Researcher: The target is the protein component of bacterial ribonuclease P, the enzyme that trims the 5′ ends of precursor tRNAs.

Target sequence: MLPKVHRLTNSEDFRRTVRSGQRSVTPTLVLHSAFDGGDDPARFGVTVSKSVGGSVVRHRVARQIRHGILDRLTDVPSGSRWVIRALPAAGAQASGDRASPGTDVQDGIELALRGTGR

The starting minibinder has 73 residues: SDEEEEEYIAFLKEKFKDEMSDKMLKKVKKHFSSADLAILVDPNASEDDRMDAFNEVFMFVMEEEDKEEEDDQ

In silico complex, binder last:
């Protein structure tokens, strides 16, 4: 579970991040990111559509994404806004060497940060 | 139930305002099950589950708005 301070709840920010944000693609996720510059905490929205799987699978995928965010949270810039969308591949529990949503979140954040010069 | 339905419709109209026209509401109800929409107003659902449900609806509404604009062009 993300702390409330890190949850993206503002509809305008959500829309702007998706429509106008930087788009970073990994095997299991698409990340939209906007870097507004500011001192407020980074905020994240997570979306997992039915194309990913049934309810149990979608809940698991959302949990994996949130854990991946928390593992990198100290590296994420203040004032940033993120919307993370799971791709259908995120629902697959393939054999153990495959990318997971949790590691893809971390990779996707890294890709997006490289685009800004960190 | 009919009471749950009235509750999540009110919630959707409050959160989306003009974006939740009667036409859009029909699309949302066609795409999402009543059980999925009931999560939005379920006091027993976790905060994560309610936020996930809301984000799914919001993404759907944004995508449908884009389609309507494209069709009108």

What is the site like?

Modeller: It is rich in positive charge, from the target's Arg7, Arg15, Arg19, Lys50, Arg66 and Arg85. Among these lie the nonpolar Phe14 and Val18, on a helix, and a strand running from Gly45 to Thr47. The binder meets this surface mainly with its acidic fourth helix. Nothing here is measured: all structures and changes in binding are predictions.

Researcher: I'll call the best design so far the parent, and each variant is made from it. Suppose I claim that M51D binds better than the parent. Do you agree?

Modeller: I disagree; it is predicted to be about equal. The binder's Met51 packs against the target's Arg7, and Asp51 forms a salt bridge with it instead. One contact seems to substitute for the other, and the parent stays.

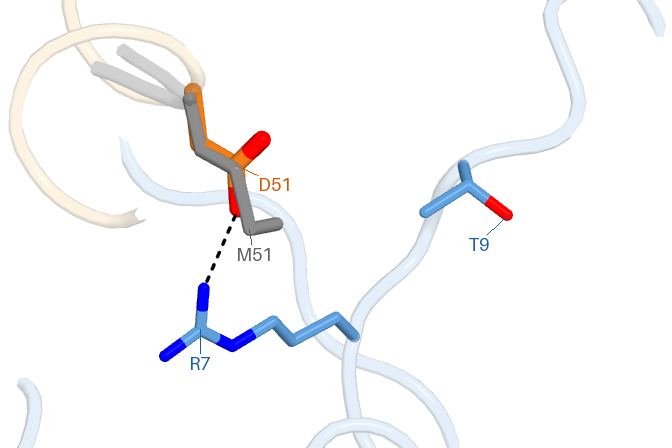
M51D near the target's Arg7 and Thr9, with the old side chain in gray, the new one in orange and target residues in blue. These views use one predicted model apiece and draw its polar contacts as dashes; the description keeps to bonds found in a majority of the models.

Researcher: Would you keep E65Y or drop it?

Modeller: Predicted binding doesn't shift, so we stay with Glu65. It forms a salt bridge with the target's Arg15, whereas tyrosine only grazes the target's Arg19. The binder's Asn55 gains contact with Thr47 on the strand. That bridge appears dispensable.

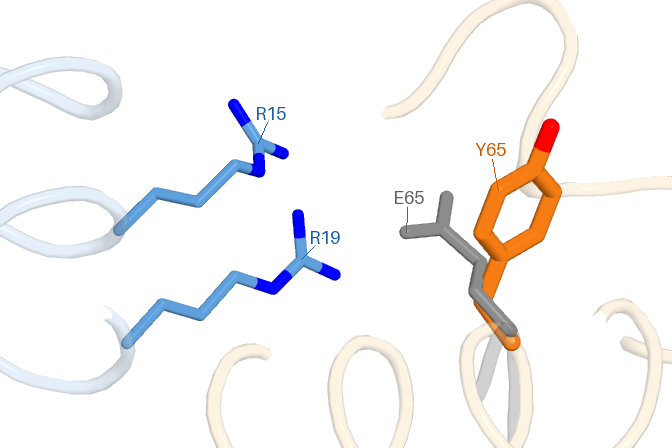
E65Y beside the target's Arg15 and Arg19.

Researcher: Would ordering M62Q give me a better binder?

Modeller: No, a worse one by prediction. The binder's Met62 lies against the target's Phe14, Arg15, Val18 and Arg19, and its backbone hydrogen-bonds to that last arginine. The variant has no reliable modelled pose, so I can only infer that a polar amide suits this partly greasy patch poorly.

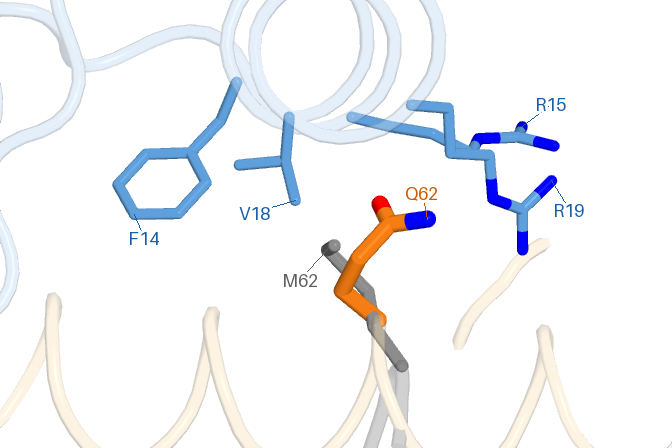
M62Q with the target's Phe14, Arg15, Val18 and Arg19.

Researcher: My claim is that E47P beats the parent.

Modeller: I disagree; the two are computed to be about level. The binder's Glu47 pairs with the target's Arg7, while proline rests against the target's Met1. Proline often disrupts helices, but is probably tolerated here because it sits near the start of one. Glu47 stays.

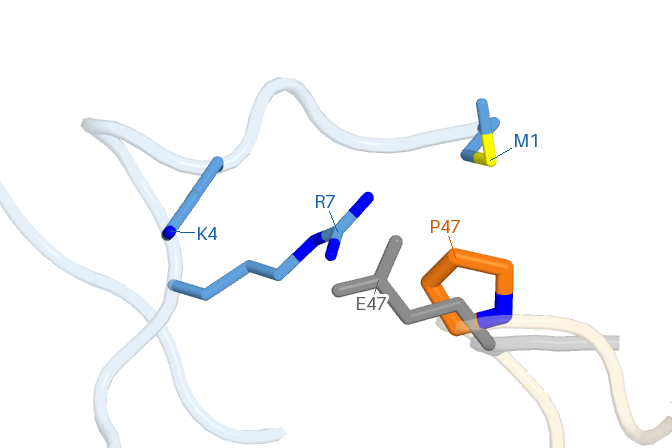
E47P near the target's Met1, Lys4 and Arg7.

Researcher: Keep or drop M62R?

Modeller: Drop it; predicted binding suffers. The variant cannot be placed on the target with confidence. Arginine would bring a long, positive side chain to where methionine packs beside the target's Arg15 and Arg19, so repulsion or crowding is plausible.

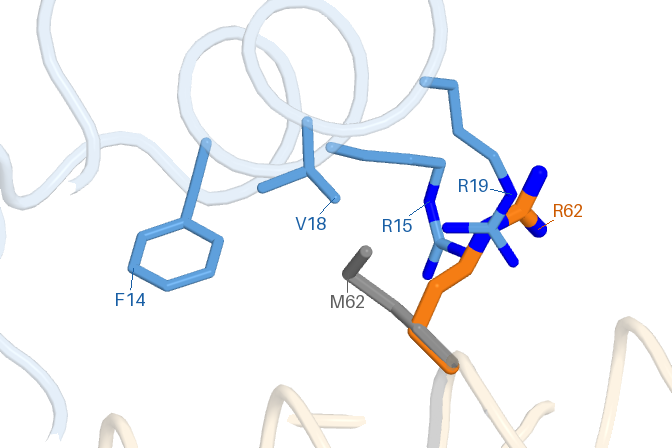
M62R overlaid on the parent's pose, with the target's Phe14, Arg15, Val18 and Arg19.

Researcher: If I order E56D, do I get a better binder?

Modeller: You should expect an equivalent one, so the parent stands. The binder's Glu56 packs along the target's Thr47, Val48 and Ser49, hydrogen-bonding to Thr47 and the backbone of the other two. The shorter aspartate holds on to the Thr47 and Val48 bonds, which seems to be enough.

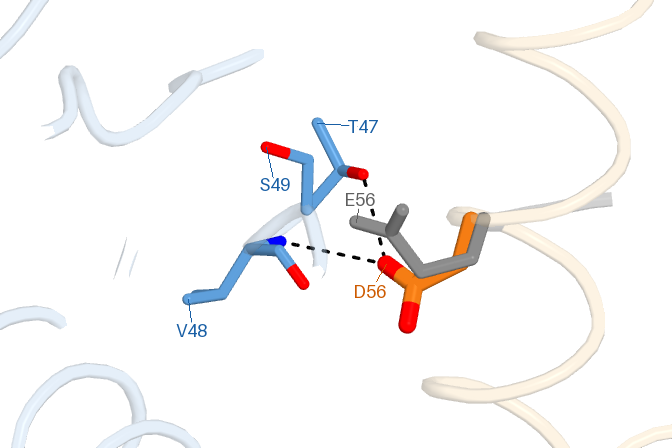
E56D alongside the target's Thr47, Val48 and Ser49.

Researcher: F58S is a better binder than the parent. Agree or disagree?

Modeller: Disagree; the prediction is about the same, and it isn't adopted. The binder's Phe58 covers the target's Ser11, Phe14 and Arg15, while serine touches only Phe14. The binder's Phe16 and Glu19 pick up contacts with Ser11, perhaps compensating. The aromatic ring looks unnecessary.

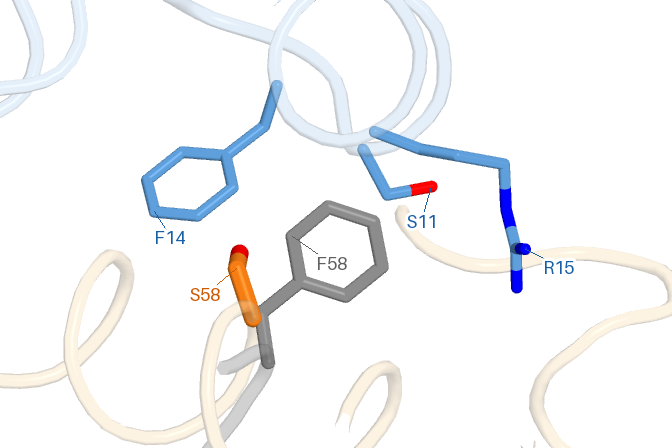
F58S facing the target's Ser11, Phe14 and Arg15.

Researcher: Would you keep E47P combined with M59E?

Modeller: I'd drop the pair; modelled binding is weaker, and no dependable pose emerges. E47P alone is neutral, which points to M59E. The binder's Met59 packs against the target's Phe14, Val18, Thr47 and Arg85. Burying a carboxylate there is probably costly, even with an arginine nearby.

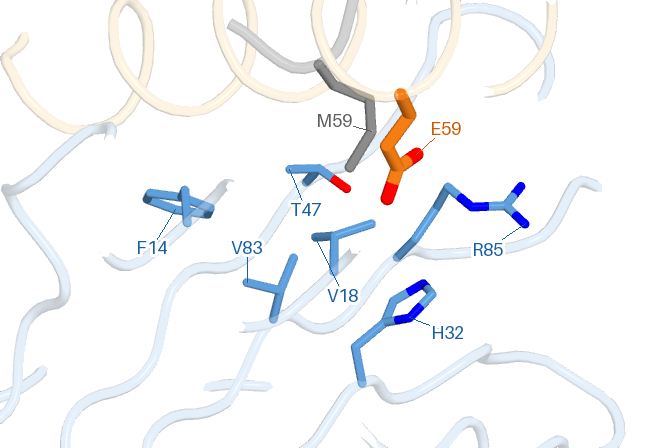
M59E among the target's Phe14, Val18, His32, Thr47, Val83 and Arg85.

Researcher: Would ordering F58Q get me something better?

Modeller: Yes, it is predicted to bind better, and becomes the parent. Gln58 keeps phenylalanine's packing against the target's Ser11 and Phe14 but gives up Arg15. Those contacts don't explain the gain, though a moderately long polar side chain may suit the edge of the nonpolar patch.

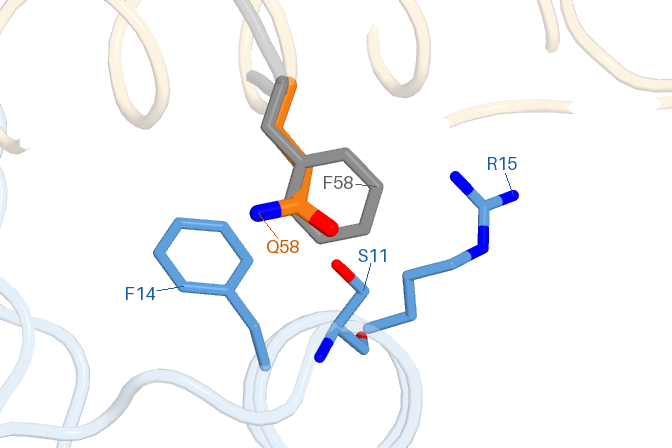
F58Q with the target's Ser11, Phe14 and Arg15.

Researcher: I claim N55D improves on this new parent.

Modeller: I disagree; it is computed to bind worse. The binder's Asn55 touches the target's Phe14 and hydrogen-bonds to the backbone of Val46. Aspartate retains both and adds packing on Val46, so lost contacts aren't the explanation. I suspect this sheltered spot disfavors a charge, and aspartate also lacks the amide's ability to donate hydrogen bonds.

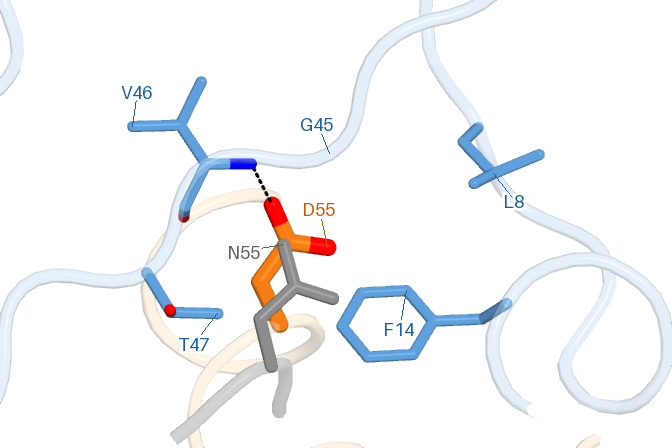
N55D near the target's Leu8, Phe14, Gly45, Val46 and Thr47.

Researcher: Is D52F one to keep or to drop?

Modeller: Drop it; binding is predicted to weaken. The binder's Asp52 forms a salt bridge with the target's Arg66. Phenylalanine packs against the target's Val46, Val48 and Ala62 instead, and hydrogen bonds from the binder's Asp49 and Met62 disappear. The added nonpolar contact apparently can't repay those losses.

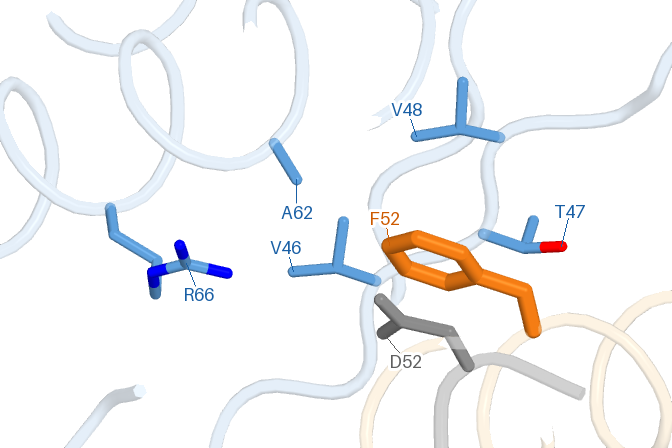
D52F with the target's Val46, Thr47, Val48, Ala62 and Arg66.

Researcher: What if I order E19R together with M51D? Is that a better binder?

Modeller: Yes, far better in the prediction, and both mutations go into the parent. In a binder loop, Glu19 pairs with the target's Arg15. The new arginine bridges to the target's Glu12 and still packs against Arg15 despite their like charges. Met51 has no consistent contact in this parent, while Asp51 bridges to the target's Arg7. The binder's Lys15 and Phe16 also engage the target's Ser11, though Met62 loses touch with the target's Arg19. M51D alone is neutral in the starting design, which hints at E19R, but the backgrounds differ and the two may cooperate.

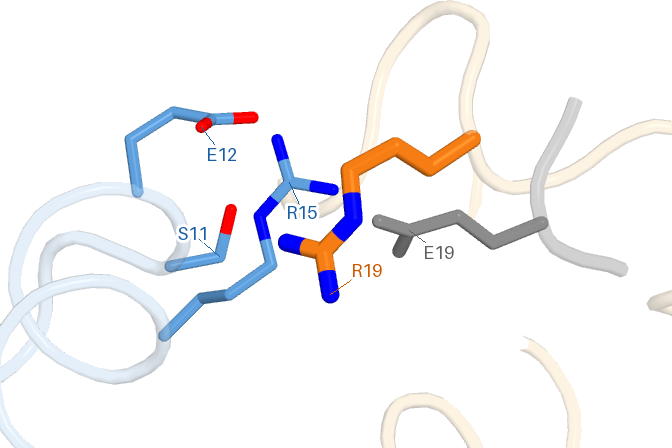
E19R near the target's Ser11, Glu12 and Arg15.

Researcher: On this parent, I claim N55D gives a better binder.

Modeller: I disagree; predicted binding is far worse. Asp55 preserves asparagine's bond to the backbone of the target's Val46, but trades Phe14 for Gly45. Next door, the binder's Glu56 loses its hydrogen bonds to the target's Thr47, Val48 and Ser49. Neighboring negative charges may unsettle the grip along the strand.

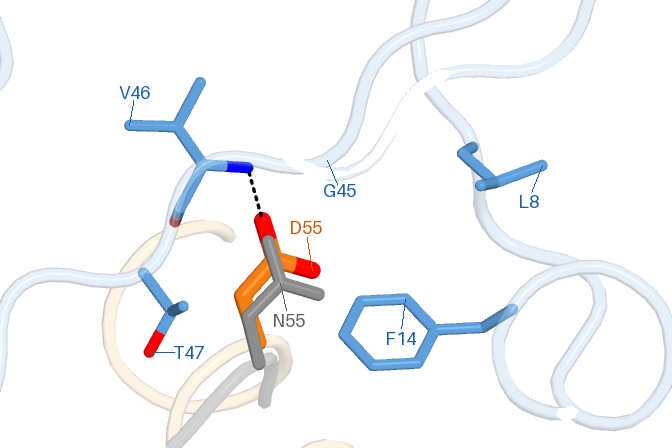
N55D beside the target's Leu8, Phe14, Gly45, Val46 and Thr47.

Researcher: Would you keep or drop M62T?

Modeller: Keep it; modelled binding improves, making this the parent. Met62 here touches the target's Phe14, Arg15 and Val18, while threonine touches Arg15, Val18 and the target's Arg19. The binder's Arg19 gains hydrogen bonds to the target's Ser11, and Asp51 moves its salt bridge from the target's Arg7 to Arg66. Threonine is polar, like glutamine, but compact and bearing a methyl group, so it may let the helix seat better.

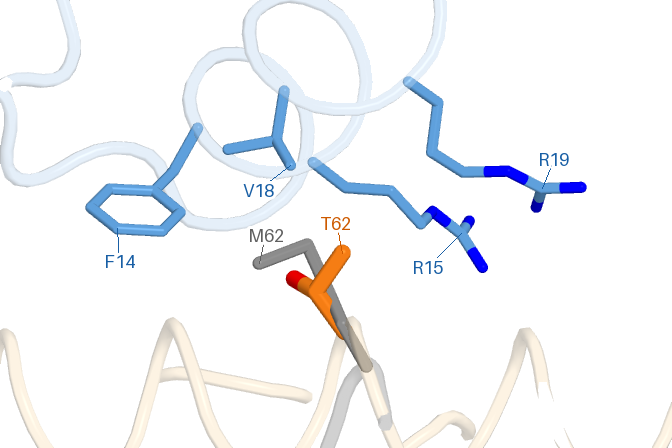
M62T against the target's Phe14, Arg15, Val18 and Arg19.

Researcher: Would ordering R19E with N55F improve on what I have?

Modeller: No, expect a far worse binder. Back at glutamate, the binder's position 19 pairs with the target's Arg15 and loses Glu12, and the binder's Lys15 and Phe16 leave the target's Ser11. Phe55 spreads onto the target's Leu8 and Thr9 but lacks asparagine's bond to the Val46 backbone. Either mutation, or both, could be responsible.

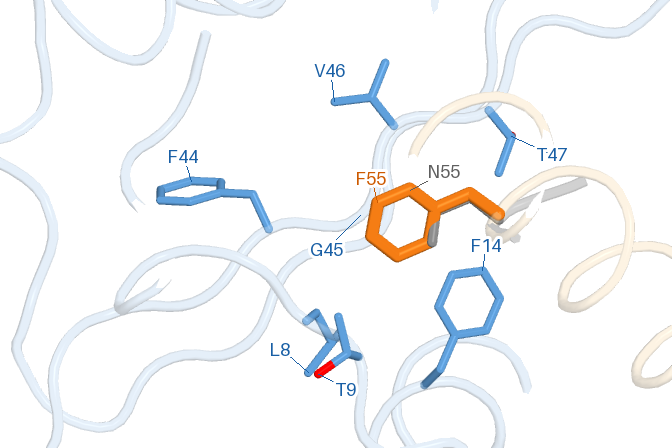
N55F amid the target's Leu8, Thr9, Phe14 and Phe44 to Thr47.

Researcher: Claim: N55G binds better than the parent. Do you agree?

Modeller: No, it is predicted to bind worse. Asn55 packs against the target's Phe14, Gly45 and Val46 and bonds to the strand's backbone, whereas glycine merely brushes the area. The binder's Asp51 also loses its bridge to the target's Arg66. Glycine probably removes an anchor and may loosen the helix too.

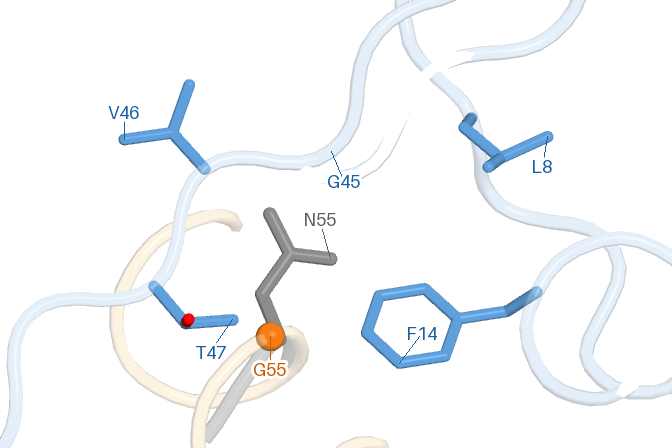
N55G opposite the target's Leu8, Phe14, Gly45, Val46 and Thr47.

Researcher: Keep or drop the variant with N55F and T62E?

Modeller: Drop it; computed binding suffers badly, and there is no trustworthy pose to inspect. Phenylalanine cannot make Asn55's side-chain hydrogen bond, and glutamate would put a charge where Thr62 meets the target's Val18. I can't divide the blame between them.

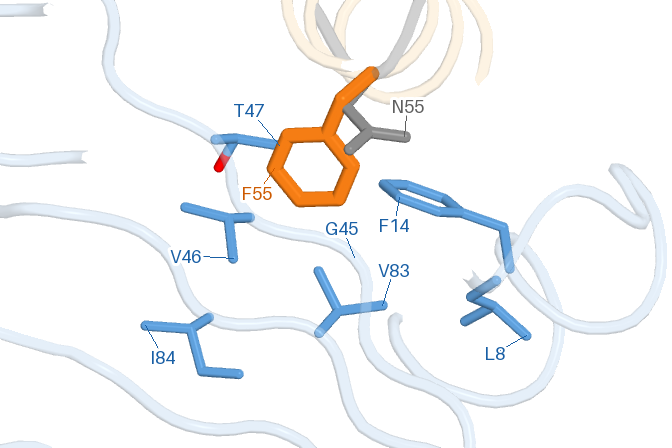
N55F overlaid on the parent's pose, near the target's Leu8, Phe14, Gly45 to Thr47, Val83 and Ile84.

Researcher: Would I get a better binder by ordering R19H?

Modeller: No, a far worse one is predicted. The binder's Arg19 bridges to the target's Glu12 and hydrogen-bonds to both the side chain and backbone of Ser11. Histidine, shorter and mostly neutral, still packs against the target's Arg15 but manages only a hydrogen bond to Glu12. The binder's Gln58 also loses a bond to the backbone of the target's Leu8. Arginine's reach and charge both seem to matter.

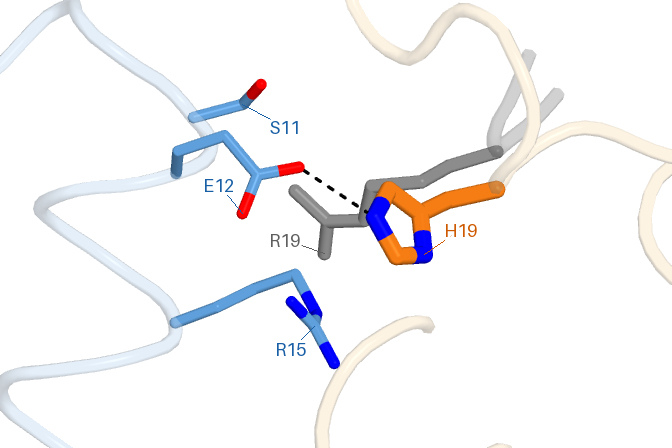
R19H with the target's Ser11, Glu12 and Arg15.

Researcher: I claim Q58L is better than the parent.

Modeller: I disagree; it binds worse in the prediction. In this parent, Gln58 touches the target's Phe14 and hydrogen-bonds to the Leu8 backbone. Leucine packs against Ser11 and Phe14 but cannot make that bond, and the binder's Asn55 and Thr62 each lose some packing. The position appears to reward an amide that can reach the backbone.

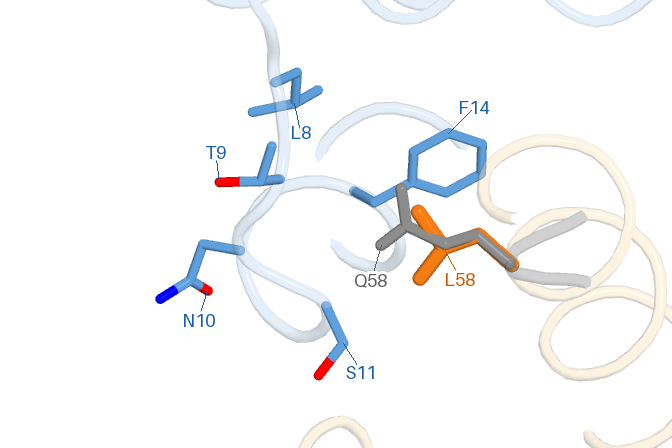
Q58L near the target's Leu8, Thr9, Asn10, Ser11 and Phe14.

Researcher: Which design comes out best overall?

Modeller: The one carrying E19R, M51D, F58Q and M62T. It is predicted to bind far better than the start, with a confidently modelled interface.

Final sequence: SDEEEEEYIAFLKEKFKDRMSDKMLKKVKKHFSSADLAILVDPNASEDDRDDAFNEVQMFVTEEEDKEEEDDQ

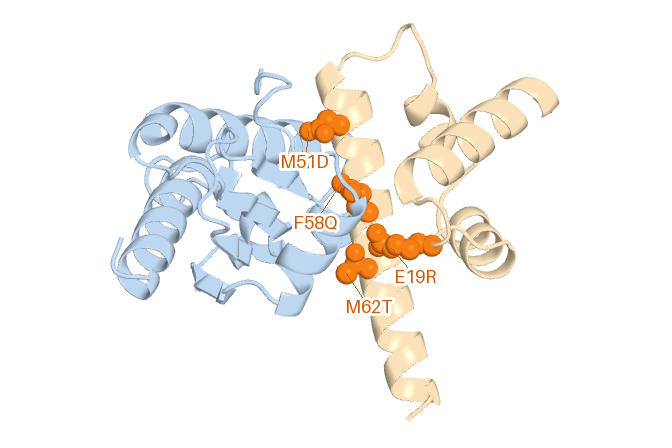
The final complex, with the target in pale blue, the binder in pale orange and side chains that differ from the start as orange spheres.

Researcher: So what does this target want from a binder?

Modeller: The predictions favor an acidic helix with an uncharged center. In that center, the binder's Met59 covers the target's Phe14 and Val18, and compact Thr62 sits beside Val18. The amides of the binder's Asn55 and Gln58 bond to the target's backbone at Val46 and Leu8.

Around them, carboxylates meet the target's arginines. The binder's Asp52, paired with Arg66, looks worth preserving, while positions 47, 51, 56 and 65 each tolerate the substitution tried. Although the site is basic, the predictions favor arginine at the binder's position 19, reaching the target's Glu12 and Ser11.

On the binder, they argue against aspartate or glycine at 55, glutamine or arginine at 62, histidine at 19 and probably glutamate at 59. They also discourage trading a salt bridge or hydrogen bond for nonpolar packing, as with phenylalanine at 52 or leucine at 58.